Sequence changes in a minibinder against a Synechococcaceae cupin

The target was a cupin from Synechococcaceae, possibly a single domain of a larger protein. Its binding site consisted mostly of beta strands, with one strand offering backbone hydrogen bonds beside a patch of hydrophobic side chains.

Target sequence: MNHNLHQAEDLVQLFINMLQPGTYVRPHRHVRSGKGSGFECFVVLQGAVGLLLMNQEGEITQKECLDAGGPLRGIELAENQVHTLVALEDDTVIFELKQGPYQPASDKDFLPGFPVELTPEARDQERRWRDLFRPSGDN

Starting binder, 69 residues: SNKKEYSLEIEGTKKEGLRALDLAIKFFKELYEAYPSEDIKDIIKALKKIRKEVAESKTDEPQRVRVTV

The two are predicted to dock like this:
Amino acid sequence: MNHNLHQAEDLVQLFINMLQPGTYVRPHRHVRSGKGSGFECFVVLQGAVGLLLMNQEGEITQKECLDAGGPLRGIELAENQVHTLVALEDDTVIFELKQGPYQPASDKDFLPGFPVELTPEARDQERRWRDLFRPSGDN
Amino acid sequence: SNKKEYSLEIEGTKKEGLRALDLAIKFFKELYEAYPSEDIKDIIKALKKIRKEVAESKTDEPQRVRVTV
């Protein structure tokens, strides 16, 4: 009996989130059930975000400014890529599209070692991340 | 199978969700004009179906909406 060849269950998961500067998003990755690869897209529909990519130790490996006005409005993320983001403008709207087998809402894998939401530590962490995108004269 | 199921999580009010869906539909329509593909066309169809369900919903609480295209 061949269960997987006759049931092509493609679920496209969509997320629409609204953020303000100060909103804390825990570093996380999206875990897919153990098969195949999928498309994962992250798009800013309004405003701007600072996107931070991290390794499993929580070190920032890449930062990108995504802006609804361009030049970079979106990015494709690798499966299992740990990321977080900060809003750089008021009333920022982001859209995330992920392809993969159906998973419950509990399929996010939060990176340990970061503050829990709605704490002073979370507020401080978000501010430090947001400061990484502040225009700098040099240095 | 050619059919795909789409699941959307909406945070915020119904009004905020409808506005965000309109922004998403506009973005993908523009993307389709630049880079036509069946996948983008299907995403637009799914977003329109989801928008209709959200608009017809009587709740203002965060929702998950599932459609098939």

In the starting model, the binder's first strand paired with target residues D10 to I16. Its first helix lay across target I16, M18, V43, L45 and F95, and its second helix reached target F95 and L97. All structures and effects of mutations here were inferred from computation, and none was measured. Each mutant was made from, and compared with, the best sequence up to that point, called the working design.

1. Binding was evaluated for S7Y, which was predicted neither to help nor to hurt. This first-strand position bonded to target V12 and L14 through its backbone, and tyrosine kept those bonds. The ring also reached target Y102, and binder I10 met target I16, but the added contacts brought no clear benefit. S7 stayed.

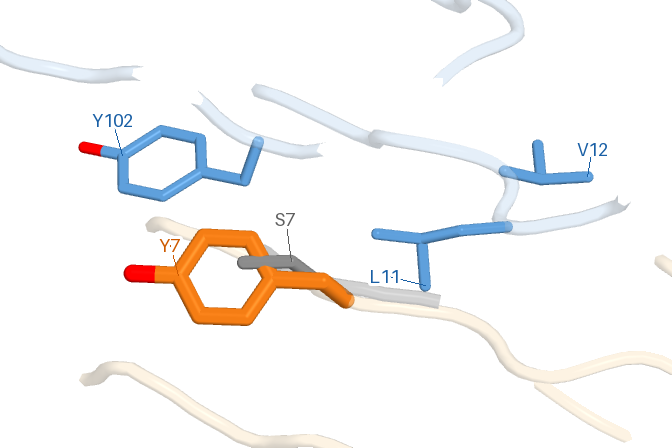
S7Y near target L11, V12 and Y102, with the old side chain in gray, the new one in orange and target residues in blue. Only one of the repeated predictions is pictured each time, with dashes for its possible hydrogen bonds; some don't hold up in repeat predictions, and the text doesn't count them.

2. With Y6I, the modelled association with the target seemed to deteriorate sharply. The first-strand tyrosine had rested against target V12, whereas the mutant could not be placed reliably on the target, so its contacts could not be read. Isoleucine generally suits strands, which suggested that the missing feature was the size or shape of the tyrosine. Y6 was kept.

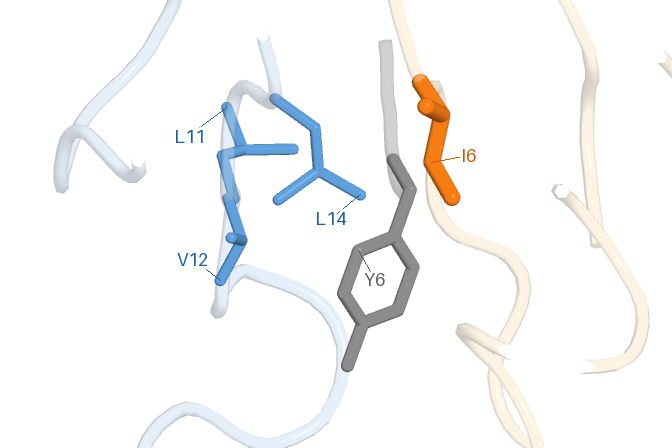
Y6I with target L11, V12 and L14.

3. The binder was altered by E11S and A24S, and its predicted grip tightened. In the loop after the first strand, E11 had only grazed target I16, N17 and M18. S11 formed a backbone hydrogen bond with target I16 and further hydrogen bonds to N17 and the backbone of M18, in effect lengthening the strand pairing. In the first helix, S24 sat against target F95 as alanine had. The loop looked the likelier source of the gain, though this mutant could not separate the two. Both mutations entered the working design.

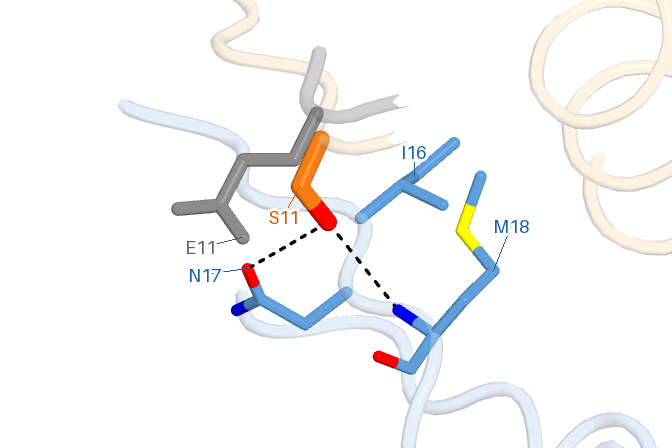
E11S with target I16, N17 and M18.

4. Mutant F28R was predicted to be strongly affinity-lowering. Both side chains reached from the first helix to target F95, so the contact survived while its chemistry changed. Replacing an aromatic pair with a charged group in hydrophobic surroundings probably meant poorer packing and a cost for shedding water. F28 remained.

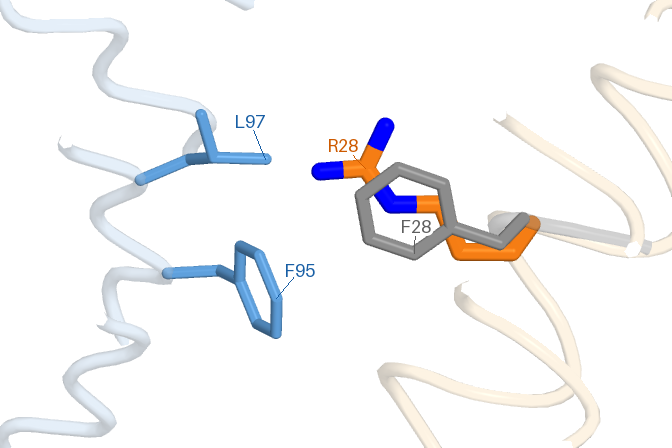
F28R with target F95 and L97.

5. For L8A, the computed verdict was a gain. The first-strand leucine had touched target L14, F15 and I16, while alanine only brushed L14. Elsewhere, binder I10 gained contact with target I16 and binder L23 with target V93, while binder S7 and A20 eased away from target L11 and I16, respectively. The smaller side chain may have let the strand and helix settle differently against the site. L8A was carried forward.

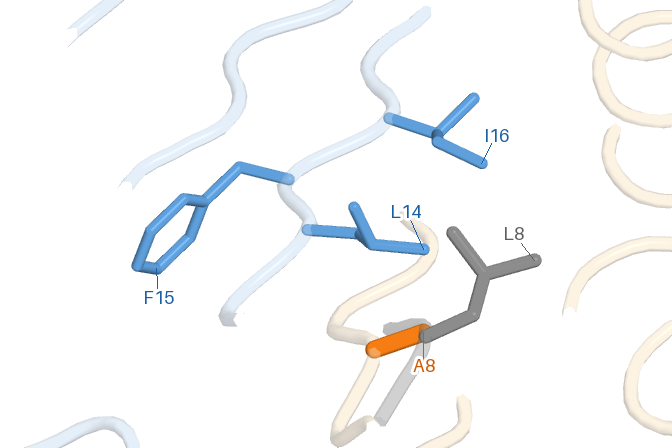
L8A with target L14, F15 and I16.

6. In this binder, K3Y together with I43F greatly reduced predicted binding. Near the N terminus, K3 had made marginal contact with target D10, and tyrosine found no consistent partner. In the second helix, I43 had lightly touched target L97, whereas phenylalanine pressed against L14, F95 and L97. The ring may have crowded that patch despite its added contacts, but neither mutation was tested alone. Both were dropped.

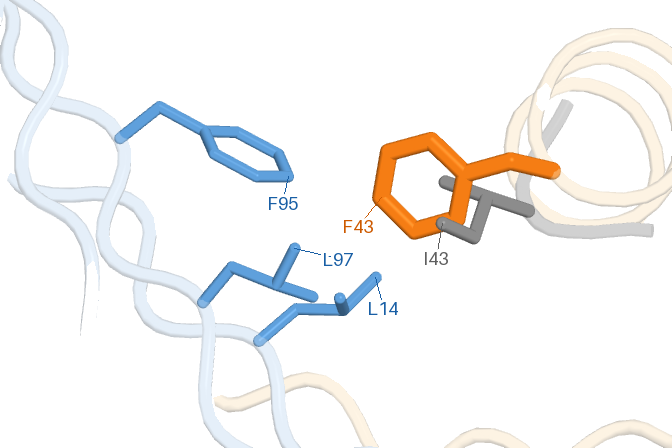
I43F with target L14, F95 and L97.

7. Binding was evaluated for E16Q, which made little difference to the prediction. The first-helix glutamate had leaned on target M18, and glutamine hardly reached it. Binder E5 also lost its backbone hydrogen bond with target D10. Neither those contacts nor the negative charge seemed essential, and the working design kept E16.

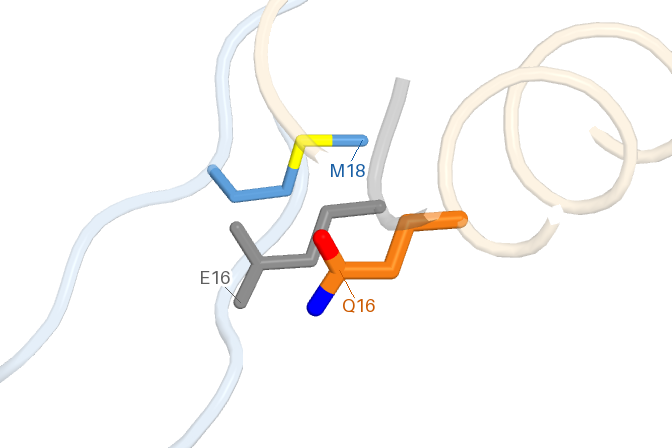
E16Q with target M18.

8. With S1H, the modelled association seemed to hold. The binder's first residue had only skimmed target D10, and histidine made no lasting contact, as might be expected of a loose chain end. The mutation was not adopted.

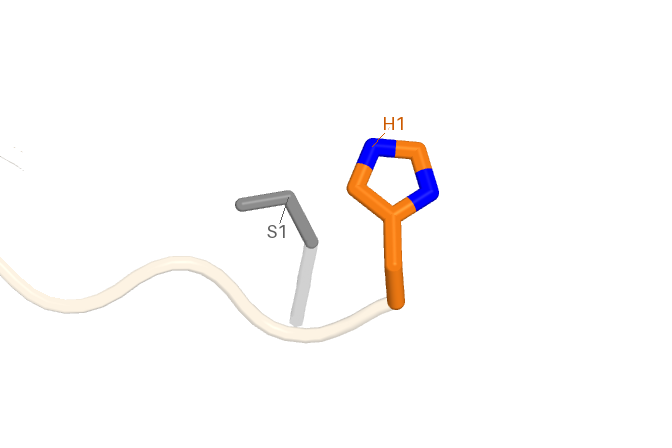
S1H, with the old binder laid onto the new pose and no target residue close enough to draw.

9. The binder was altered by A20M, which tightened its predicted grip. From the first helix, alanine had scarcely reached target I16, L45 and V93. Methionine lay against target I16, N17, M18 and V93, while binder E16 gave up its contact with M18. The long, flexible side chain probably filled space that alanine had left between the helix and the target strand. M20 joined the working design.

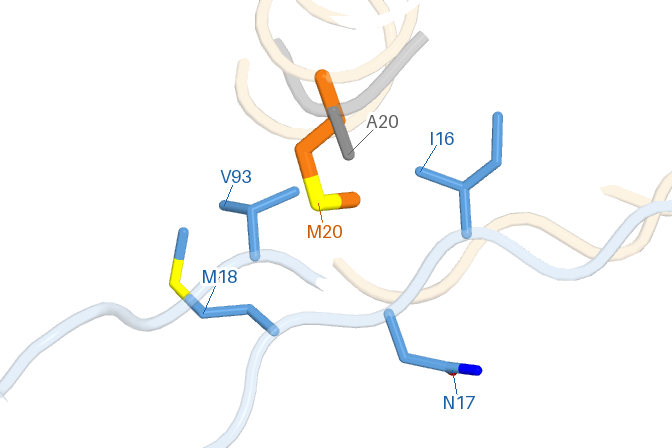
A20M with target I16, N17, M18 and V93.

10. Mutant I43L was predicted to be affinity-preserving. This second-helix residue exchanged contact with target L97 for contact with L14 and F95, apparently an even trade between aliphatic side chains of equal size. Phenylalanine had reached those residues too, so merely touching them was unlikely to explain the loss in mutant 6. I43 stayed.

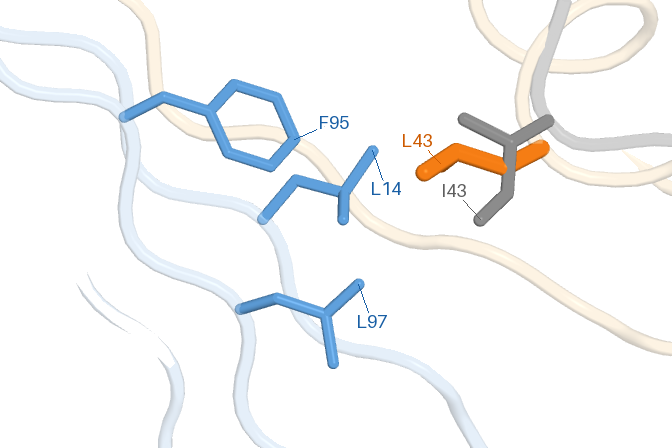
I43L with target L14, F95 and L97.

11. For I50L, the computed verdict was a loss. Both second-helix side chains only grazed target L14, so the local contacts did not explain it. A hydrogen bond from binder R19 to target Q46 disappeared, hinting that the different branching might have shifted the helices. The working design retained I50.

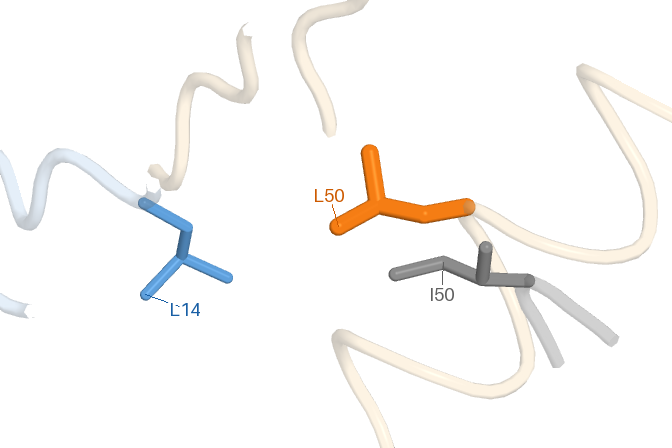
I50L with target L14.

12. In this binder, the reversion S24A did not appreciably alter predicted binding. Either small residue sat against target F95, although with alanine, binder L47 lost its own contact with that ring. The hydroxyl thus seemed dispensable, which pointed to E11S as the useful half of mutant 3, albeit from a test in a later background. S24 stayed in place.

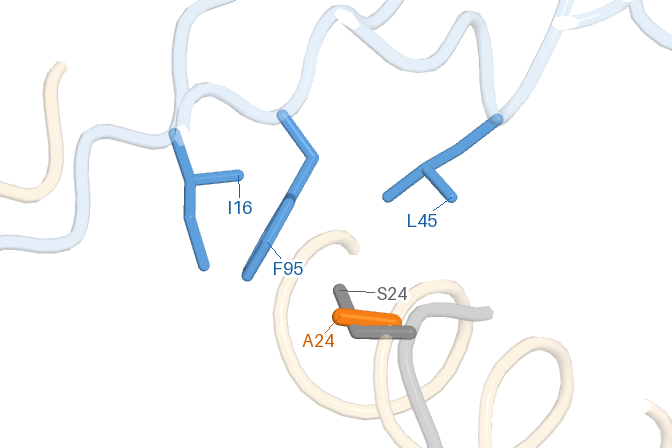
S24A with target I16, L45 and F95.

13. Binding was evaluated for S11Q, which was predicted to hurt. Glutamine preserved the loop's backbone bond with target I16 and its contact with N17, but lost the hydrogen bond to the backbone of M18. Serine's short hydroxyl side chain probably sat at a suitable distance for that bond, which neither glutamine nor the similarly long original glutamate made. S11 was kept.

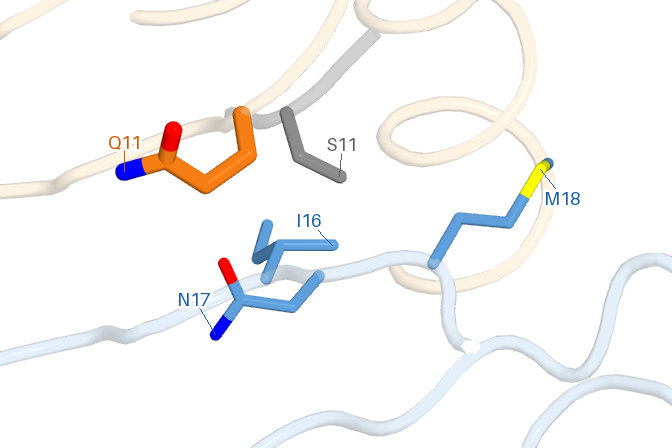
S11Q with target I16, N17 and M18.

14. With M20V, the modelled association seemed to deteriorate. Valine still met target I16 and V93 but fell short of N17 and M18, and binder L21 lost contact with target I16. Together with the alanine result, this suggested that reach mattered here. Valine's beta branching is also less comfortable in a helix. M20 remained.

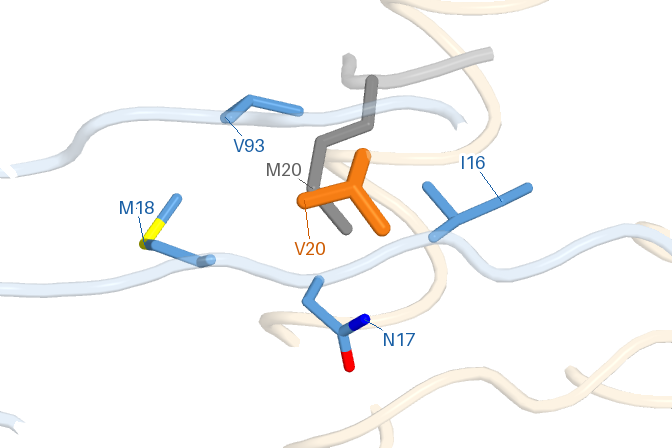
M20V with target I16, N17, M18 and V93.

15. The binder was altered by E5I and Y6L, and its predicted grip loosened greatly. In the first strand, I5 retained contact with target L11 and the backbone bond with V12, but lost the one with D10. Binder L6 touched target V12, as tyrosine had, and added L14. The D10 bond had vanished harmlessly in mutant 7, whereas replacing Y6 had been costly in mutant 2. That cast suspicion on Y6L without excluding a part for E5I. Neither was kept.

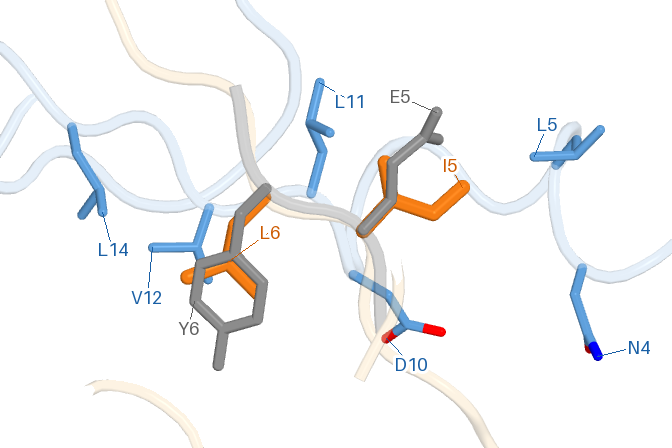
E5I and Y6L with target N4, L5, D10, L11, V12 and L14.

16. Mutant K49L was classed as affinity-preserving in the prediction. Neither lysine nor leucine at this second-helix position engaged the target consistently, so the added hydrophobic surface apparently had nothing there to cover. K49 stayed.

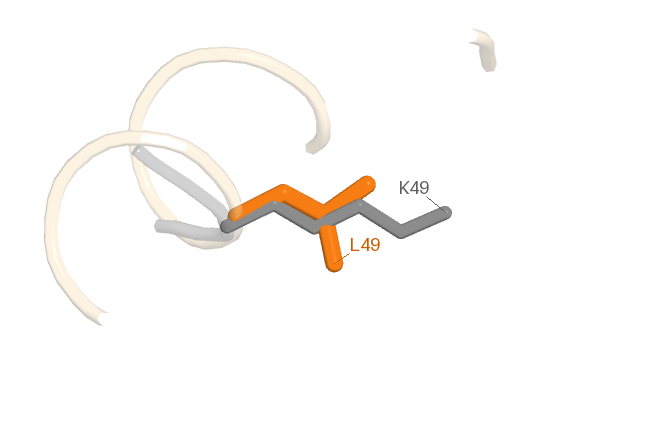
K49L, with no target residue close enough to draw.

The best design overall was mutant 9, which carried L8A, E11S, A20M and A24S. Its predicted binding was far better than that of the starting binder, and its interface was modelled with confidence.

Final sequence: SNKKEYSAEISGTKKEGLRMLDLSIKFFKELYEAYPSEDIKDIIKALKKIRKEVAESKTDEPQRVRVTV

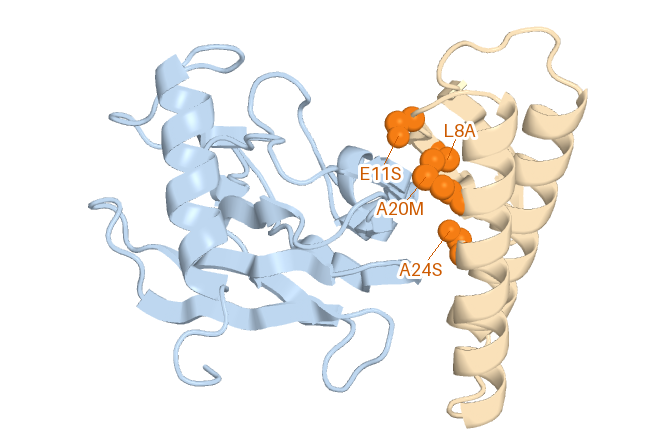
The final complex, with the target in pale blue, the binder in pale orange and the side chains that differ from the start as orange spheres.

The predictions favored a binder that paired its backbone with target D10 to I16 through positions 5, 7, 9 and 11. Along that stretch they preferred tyrosine at 6, a small alanine at 8, and a short hydrogen-bonding serine at 11 facing the backbone of target M18. In the binder's first helix they favored a long, flexible hydrophobic residue at 20, accepted serine or alanine at 24, and preferred phenylalanine at 28 against target F95. Binder L21, L23, F27 and L47 also covered the hydrophobic patch, though they were never varied. In the second helix, isoleucine or leucine served at 43, while isoleucine was preferred at 50.

The changes to avoid, by these predictions, were an aliphatic replacement for binder Y6, arginine at 28, a longer polar side chain at 11, a shorter side chain at 20, and the combination of K3Y with I43F. The mutations tried at binder positions 1, 7, 16 and 49 offered no clear advantage. Extra contacts alone were a poor guide, and the predicted gains seemed to come from matching each side chain's size and chemistry to the space available.